# Antibody substitutions around a loop tyrosine of Enterococcus acylphosphatase

A tyrosine in a loop of the target, acylphosphatase from Enterococcus, stood at the centre of this site, surrounded by side chains from both halves of the starting antibody Fv. All structures were computed, and computation rather than experiment decided whether a change strengthened, weakened or maintained predicted binding.

Target sequence: MSQAVVKYRMNVAGVVQGVGFRYMTKILADELGINGTVKNEMDGSVTIEAVGNYQDMSLFIERVKASPAPYGRVDKFQIEKDTTIPDYTKFKVTY

Starting Fv: VH: EVQLVESGGNLVQPGGSLRLSCEVSGFTFNNSPMSWVRQAPGQGLEWLSIIINANNISYAESVKDRFTISRPDSKNTLYLQMNSLRAEDTGTYFCARLISDVETYYFVWGQGTTVTVSS VL: DIQMTQSPSSLSASVGDRVTITCQASQDIRIFLNWYQQKPGKAPKLLIYGAKNLATGVSSKFSGSGSGTHFTLTISSLQPEDIATYYCQQLYSRSDSFGGGTKVEIK

The two are predicted to dock like this:
Amino acid sequence: MSQAVVKYRMNVAGVVQGVGFRYMTKILADELGINGTVKNEMDGSVTIEAVGNYQDMSLFIERVKASPAPYGRVDKFQIEKDTTIPDYTKFKVTY
Amino acid sequence: EVQLVESGGNLVQPGGSLRLSCEVSGFTFNNSPMSWVRQAPGQGLEWLSIIINANNISYAESVKDRFTISRPDSKNTLYLQMNSLRAEDTGTYFCARLISDVETYYFVWGQGTTVTVSS
Amino acid sequence: DIQMTQSPSSLSASVGDRVTITCQASQDIRIFLNWYQQKPGKAPKLLIYGAKNLATGVSSKFSGSGSGTHFTLTISSLQPEDIATYYCQQLYSRSDSFGGGTKVEIK
């Protein structure tokens, strides 16, 4: 099966700010070889831009939906393909 | 800089009640998880409770139904209401607050307040 | 619940010795382990977070390593000010759990 690069934008809502969600998402992304960004939004949600191969991305998405942070909880999850996402070479927390 | 100061520790008889307070100063975001941890004399650290928000609270089995953690939204104070106290509740009680940022994930601690349960 | 087994429970070493303390978790906690130093009558002080990251203001004589289920704290050259009890803490689950502690003394 081809290891095609896919690009997704995700938005998660729930108990996702102030609980280490961004920190834990970065750790997860680094373990899976996913590049991109994670950012707190003013409305209390978190936005993730992710770039990686299909198989690693599928696992990343599944773990994000289940909350990578033990004190966090994902109540709402939105995802879309977004080819405008840059070809990031690492995963960063942004502001 | 975040600072935590516990108070309310006292000598109390078995079956009595106490309320511990933890004042938070420096930087105040009300939604950061906060926790109580105790240490009996000469013993290790024992986690008691964590409050993430008003609807997301956990307790250790040893204190469930006797202790209540709370954090009123309008105050920079964490509380631990302790009822039906027993001799084994004797110890130093610390409050702790999660500090999480770009690449950090750890609790900072207060100095502790001492509770003695004795006849 | 995740069980943290810390060893040894106590040790005595000479000034200048390299000291190693270990923690073992009952299940994979990835890198979510912190190390603390506690002196008598004081609150625990963070030394290492995320298994290997040195906390701000902490001497580089302390180092941490490990992932998964096995973790170590190393003191490169033991000094009198390092006499303390050391604890590991996992932050992988909601019910934070601590190792039983390691009391470090000077011979």
């Amino acid at each position: 099966m081809s290891q095609a690069v896919v690009k997704y934008r995700m938005n998660v809502a729930g108990v996702v700010q102030g609980v280490g969600f961004r920190y834990m998402t970065k750790i997860l992304a680094d373990e899976l070889g996913i590049n991109g960004t994670v950012k707190n939004e003013m409305d209390g949600s978190v936005t993730i831009e992710a770039v990686g191969n299909y198989q690693d991305m599928s696992l990343f998405i599944e773990r994000v939906k289940a909350s990578p942070a033990p004190y966090g909880r994902v109540d709402k999850f939105q995802i879309e393909k977004d080819t405008t996402i840059p070809d990031y070479t690492k995963f960063k927390v942004t502001y | 800089e975040v600072q935590l100061v516990e108070s309310g520790g006292n000598l109390v008889q078995p079956g009595g009640s106490l309320r511990l307070s933890c004042e938070v100063s420096g930087f105040t975001f009300n939604n950061s998880p906060m926790s109580w941890v105790r240490q009996a004399p000469g013993q290790g650290l024992e986690w008691l409770s964590i409050i993430i928000n008003a609807n997301n609270i956990s307790y250790a089995e040893s204190v469930k139904d006797r202790f209540t953690i709370s954090r009123p939204d309008s105050k920079n104070t964490l509380y631990l209401q302790m009822n039906s106290l027993r001799a084994e509740d004797t110890g130093t009680y610390f409050c702790a607050r999660l500090i999480s940022d770009v690449e950090t994930y750890y609790f900072v601690w207060g100095q502790g307040t001492t509770v003695t349960v004795s006849s | 619940d995740i069980q943290m087994t810390q060893s040894p429970s106590s040790l005595s070493a000479s000034v200048g010795d390299r000291v190693t303390i270990t923690c073992q978790a009952s299940q994979d906690i990835r890198i979510f382990l912190n190390w603390y130093q506690q002196k008598p009558g004081k609150a625990p002080k963070l030394l290492i977070y995320g298994a290997k990251n040195l906390a701000t203001g902490v001497s580089s004589k302390f180092s941490g390593s490990g992932s998964g289920t096995h973790f170590t704290l190393t003191i490169s050259s033991l000094q009198p000010e390092d006499i303390a009890t050391y604890y590991c803490q996992q932050l992988y689950s909601r019910s934070d759990s601590f190792g039983g502690g390691t009391k470090v003394e000077i011979k």

Antibody residues are marked HC (heavy chain) or LC (light chain) and numbered sequentially along each chain; unmarked residues belong to the target. Each candidate was compared with the template, the best design so far, from which it was made. Its substitutions were carried forward only if it ranked better.

## 1. LC G50→K

LC G50, in CDR-L2, only grazed the target's helical Y23. The candidate ranked worse. Lysine lay against Y23 and hydrogen-bonded to it, but LC I31 lost its contact with I27. Accommodating the long side chain may have disturbed neighbouring packing.

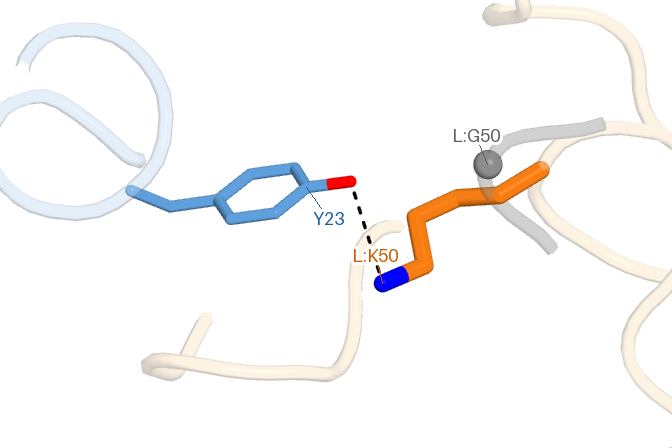
LC G50→K beside Y23, with the old side chain gray, the new one orange and the target residue blue. These views use one predicted model apiece and draw its polar contacts as dashes; a bond that most other predictions lack is treated as absent in the text.

## 2. HC V102→D

In CDR-H3, HC V102 rested against V93 and Y95. With aspartate, the ranking stayed about the same. The new residue kept the V93 contact and hydrogen-bonded to Y95, apparently an even trade of nonpolar contact for a polar bond.

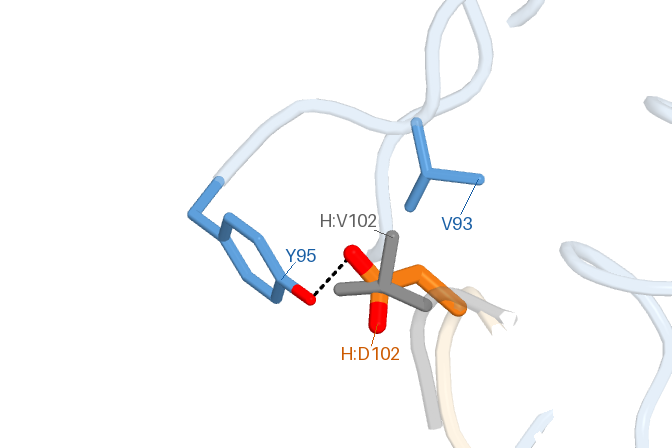
HC V102→D with target residues V93 and Y95.

## 3. LC R94→L

LC R94, in CDR-L3, hydrogen-bonded to the P70 backbone and leaned on Y71, the central tyrosine. Leucine ranked about level with the template. It preserved the Y71 contact without the hydrogen bond, suggesting that the bond contributed little.

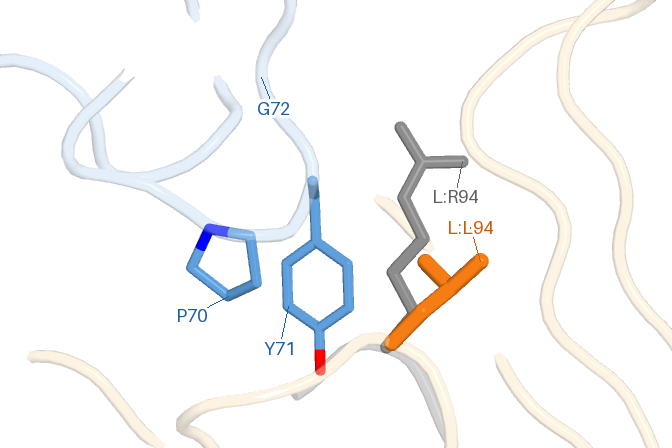
LC R94→L near P70, Y71 and G72.

## 4. HC P33→Q, HC D101→V and LC F32→M

HC P33 in CDR-H1 touched V19 and Y71, HC D101 in CDR-H3 brushed Y23, and LC F32 in CDR-L1 met Y23 and M24. Together the substitutions ranked far worse. The antibody could not be placed reliably on the target. Losing two rings and a charge offered several possible causes, none of them isolated.

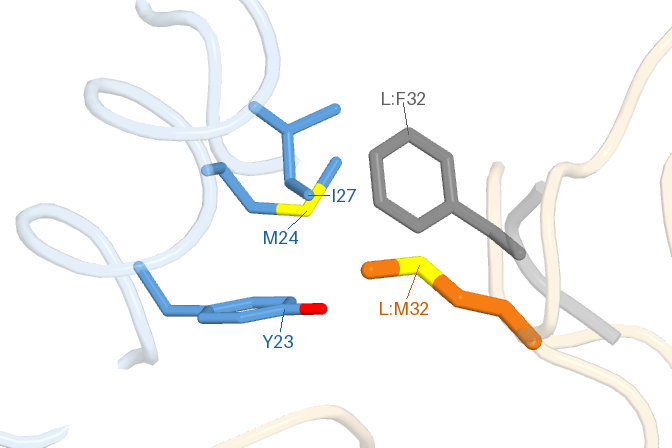
LC F32→M with Y23, M24 and I27.

## 5. HC P33→F, HC E103→Y and LC G50→M

HC P33 sat against V19 and Y71, while HC E103 in CDR-H3 and LC G50 skimmed Y23. This candidate ranked far worse, and its position on the target was uncertain. Every substitution added bulk, so crowding was plausible, though none could be blamed individually.

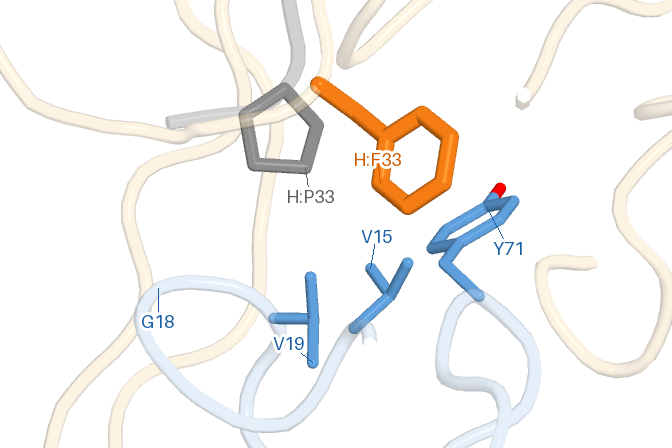
HC P33→F among V15, G18, V19 and Y71.

## 6. HC N53→I

HC N53, in CDR-H2, scarcely reached V15. The substitution left the ranking essentially unchanged. Isoleucine was just as marginal a neighbour of V15, so its hydrophobic surface probably found little to cover.

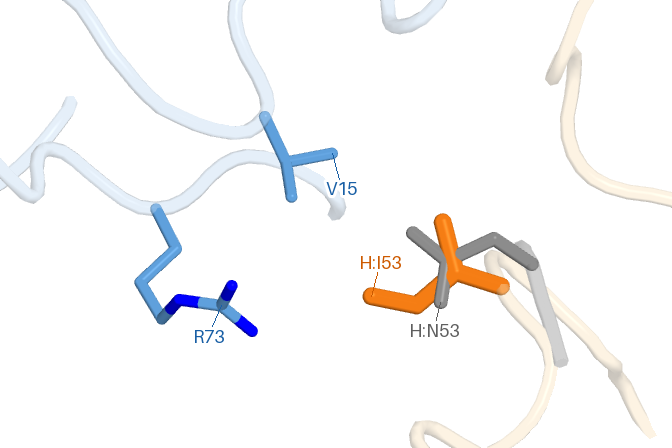
HC N53→I near V15 and R73.

## 7. HC I52→P, HC F107→Y and LC F32→L

HC I52 in CDR-H2 and HC F107 in CDR-H3 both contacted Y71, and LC F32 lay against Y23 and M24. The combination ranked about the same as the template.

Proline still touched Y71, the new tyrosine had no lasting target contact, and leucine met M24 and I27. Elsewhere, HC D101 gained a salt bridge to R22, and hydrogen bonds joined HC N56 to the Y71 backbone and the LC S93 backbone to Y71. However, HC L98 left V19, HC Y105 left Y71, and LC I31 left I27. Polar gains may have offset lost packing.

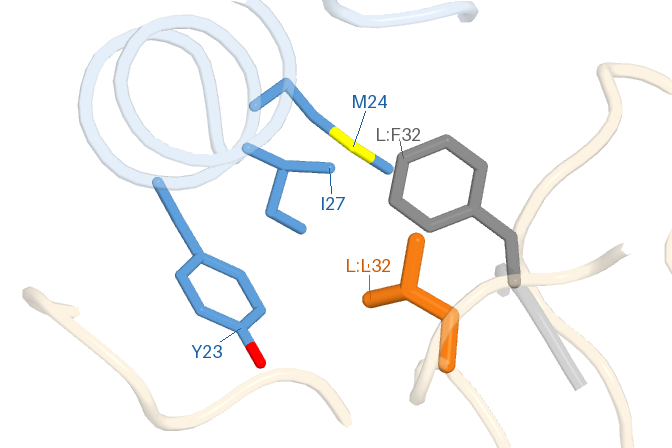
LC F32→L with Y23, M24 and I27.

## 8. HC S100→R

HC S100, in CDR-H3, hydrogen-bonded to the backbone of G20. Arginine ranked far worse and gave no dependable model of the complex. Serine can approach a backbone closely, and that space was probably too tight for a long, charged side chain.

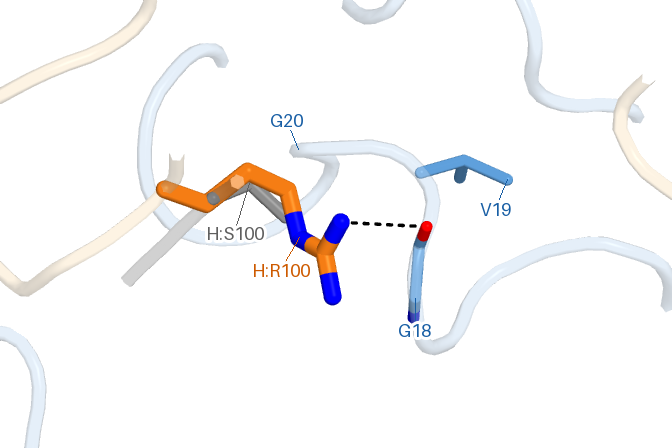
HC S100→R beside G18, V19 and G20.

## 9. HC P33→T

The ring of HC P33 made nonpolar contact with V19 and Y71. Replacing it produced a worse-ranking candidate. Threonine gave up those contacts and hydrogen-bonded to the G18 backbone through both its own backbone and its side chain. These bonds apparently did not repay the loss of proline's packing or rigidity.

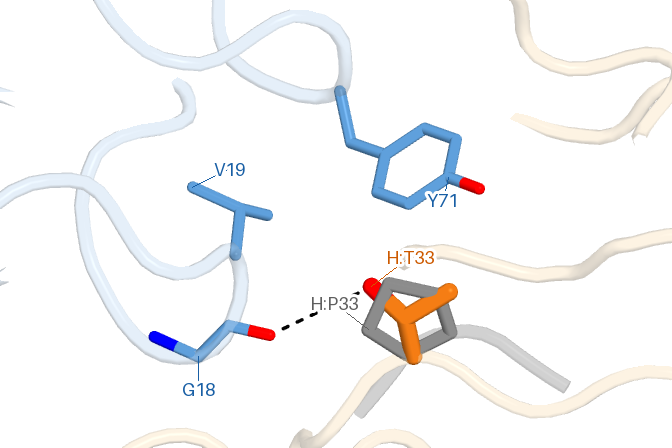
HC P33→T with G18, V19 and Y71.

## 10. HC S32→V, HC I50→L and LC I31→D

HC S32 in CDR-H1 grazed G18, HC I50 in CDR-H2 bordered Y71, and LC I31 in CDR-L1 rested on I27. The set ranked worse. Both HC positions kept their contacts and LC F32 gained one with P70, but the aspartate had no steady target partner. Putting a charge beside nonpolar I27 may have been costly, although that substitution was not tested alone.

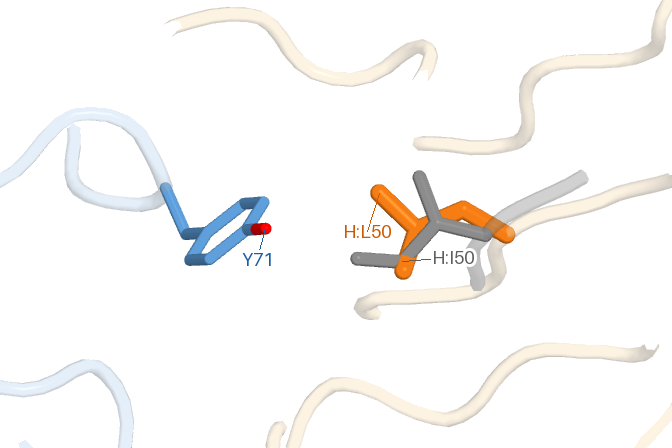
HC I50→L beside Y71.

## 11. HC L98→N

HC L98, in CDR-H3, spanned V19 and Y71. With asparagine the design ranked far worse, and no trustworthy arrangement of the complex emerged. A polar amide probably suited this hydrophobic spot poorly, since burying one sacrifices its hydrogen bonds to water.

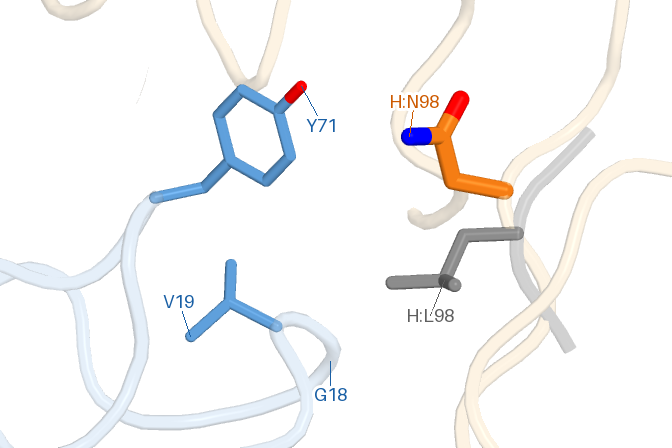
HC L98→N with G18, V19 and Y71.

## 12. HC V102→A

HC V102 lay against both V93 and Y95. Alanine ranked better, and this candidate became the template. Only the V93 contact remained, so the contacts alone did not explain the gain. A smaller, unbranched residue may have let CDR-H3 settle more comfortably.

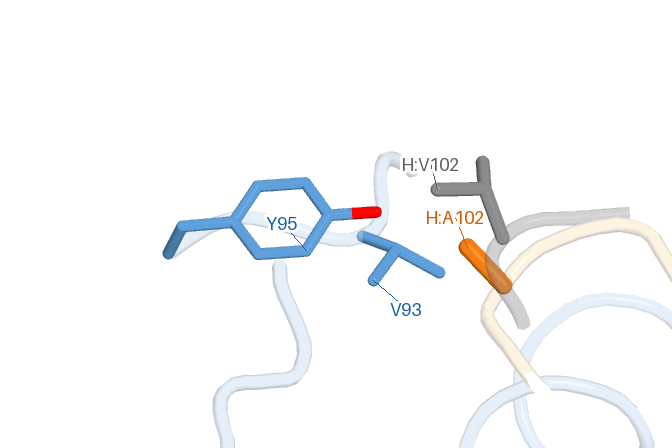
HC V102→A beside V93 and Y95.

## 13. HC F107→P

The aromatic ring of HC F107 touched Y71. The proline candidate ranked far worse. Proline made no sustained target contact, and the antibody shifted. HC I99 reached Y71 and LC Y49 reached Y23, but HC L98 lost V19 and Y71, and HC S100 lost its bond to G20. Proline's constrained backbone may have reshaped CDR-H3.

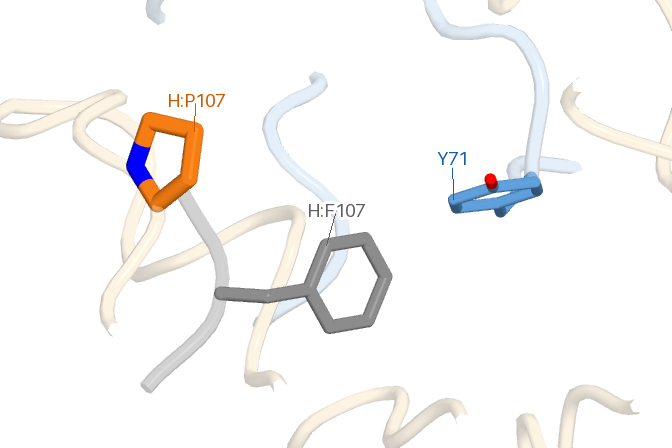
HC F107→P near Y71.

## 14. HC L98→F

HC L98 was in contact with V19 and Y71. Phenylalanine ranked better and joined HC V102→A in the template. Its ring kept both partners and also covered G20, suggesting that a broader hydrophobic surface filled the space more fully.

The antibody also shifted. HC N56 gained a hydrogen bond to R73, and LC R30 bonded to the backbones of A66 and S67. Meanwhile HC P33 left V19, HC Y105 left G20, and HC S100 lost its bond to the G20 backbone.

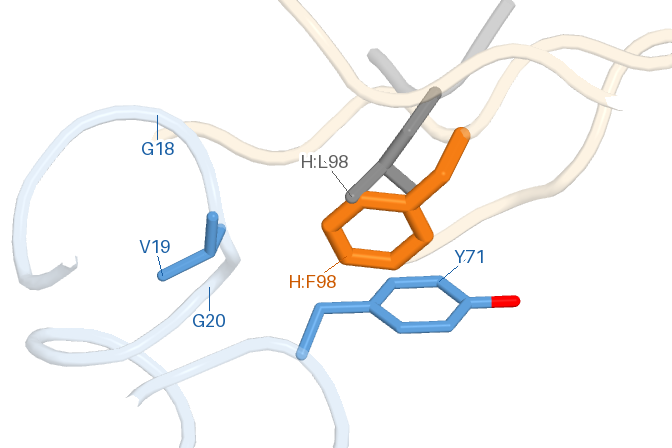
HC L98→F among G18, V19, G20 and Y71.

## 15. HC S100→V

In the new template, HC S100 only brushed G20 and Y23. Valine ranked far worse. It pressed against both, while HC F107 lost contact with Y71. Because the serine's bond to G20 was already gone, the likelier problem was branched bulk displacing the loop.

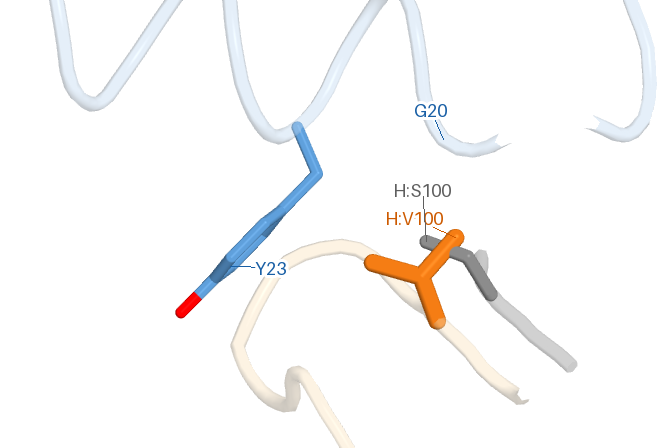
HC S100→V with G20 and Y23.

## 16. HC Y106→K, LC Y92→N and LC D96→S

Neither HC Y106 in CDR-H3 nor LC Y92 in CDR-L3 had a steady target partner, while LC D96, also in CDR-L3, hydrogen-bonded to Y71. The candidate ranked better, and all three substitutions entered the template. None of the new residues touched the target consistently, so the contacts left the gain unexplained, and no single substitution could be credited.

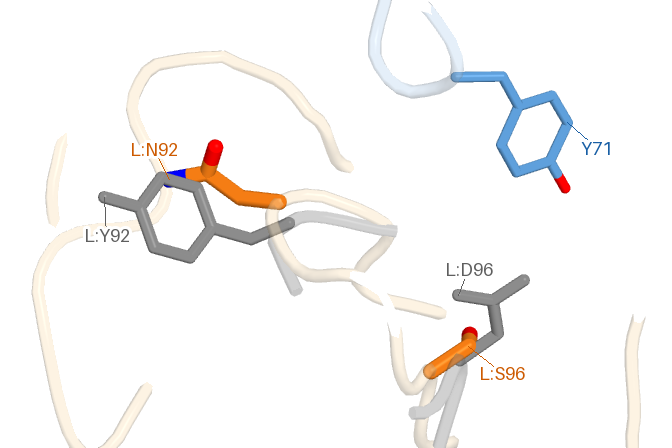
LC D96→S and LC Y92→N, shown with Y71.

## 17. HC E103→G

HC E103 made only glancing contact with Y23. Glycine ranked far worse, although that faint contact persisted. The interface offered no explanation; glycine may have made CDR-H3 too flexible.

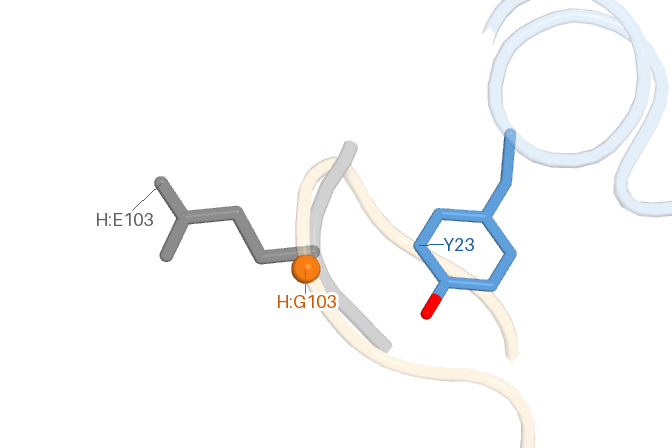
HC E103→G near Y23.

## 18. HC I50→L, HC I52→F and HC T104→W

HC I50 and HC I52 both bordered Y71, and HC T104 in CDR-H3 skimmed Y23. The result ranked far worse, with no reliable placement on the target. The large aromatic side chains may have crowded the interface, but the individual effects could not be separated.

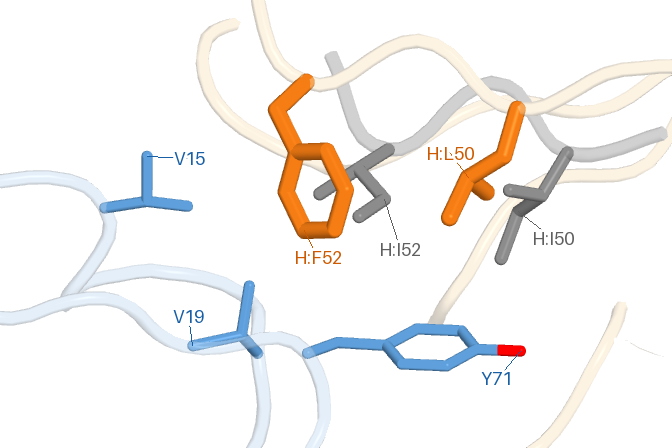
HC I52→F and HC I50→L with V15, V19 and Y71.

## The final design

Candidate 16 was the best overall and ranked far better than the starting Fv, with a confidently predicted interface. It carried HC L98→F, HC V102→A, HC Y106→K, LC Y92→N and LC D96→S.

Final Fv: VH: EVQLVESGGNLVQPGGSLRLSCEVSGFTFNNSPMSWVRQAPGQGLEWLSIIINANNISYAESVKDRFTISRPDSKNTLYLQMNSLRAEDTGTYFCARFISDAETYKFVWGQGTTVTVSS VL: DIQMTQSPSSLSASVGDRVTITCQASQDIRIFLNWYQQKPGKAPKLLIYGAKNLATGVSSKFSGSGSGTHFTLTISSLQPEDIATYYCQQLNSRSSSFGGGTKVEIK

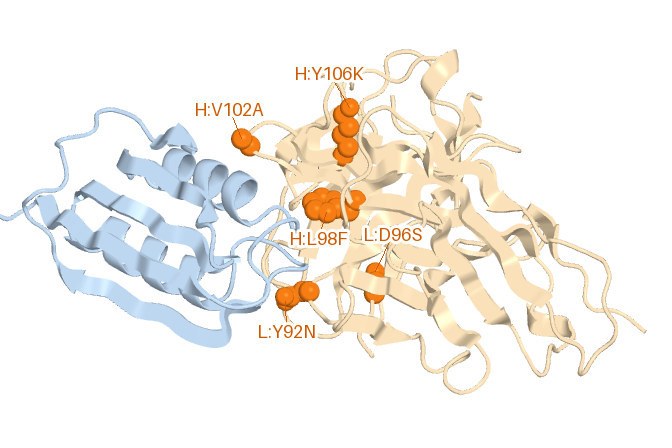
The whole final complex, with the target pale blue, the antibody pale orange and side chains that differ from the start as orange spheres.

## What the predictions favored

The predictions favored a hydrophobic enclosure for Y71, formed in the final design by HC P33, HC I50, HC I52, HC F98, HC F107 and LC L91. At HC position 98, an aromatic ring that also reached V19 and G20 did best. On the target helix, HC Y105 and framework residue LC Y49 covered Y23 and M24, while LC F32 lay along the P68–P70 loop segment. Polar links ran from HC N56 to R73, LC Y49 to Y23, LC K52 to E31, and LC R30 to the A66 and S67 backbones, though these were not tested directly.

Within CDR-H3, the preferred residues were small at HC position 100 (serine) and HC position 102 (alanine), with glutamate retained at HC position 103. The predictions argued against a polar amide at HC 98, extra bulk at HC 100, glycine at HC 103, proline at HC 107, lysine at LC 50 and replacing HC P33. Added hydrogen bonds did not by themselves improve a design; the models favored filling the nonpolar space beside V19 and Y71 without crowding the rest of CDR-H3.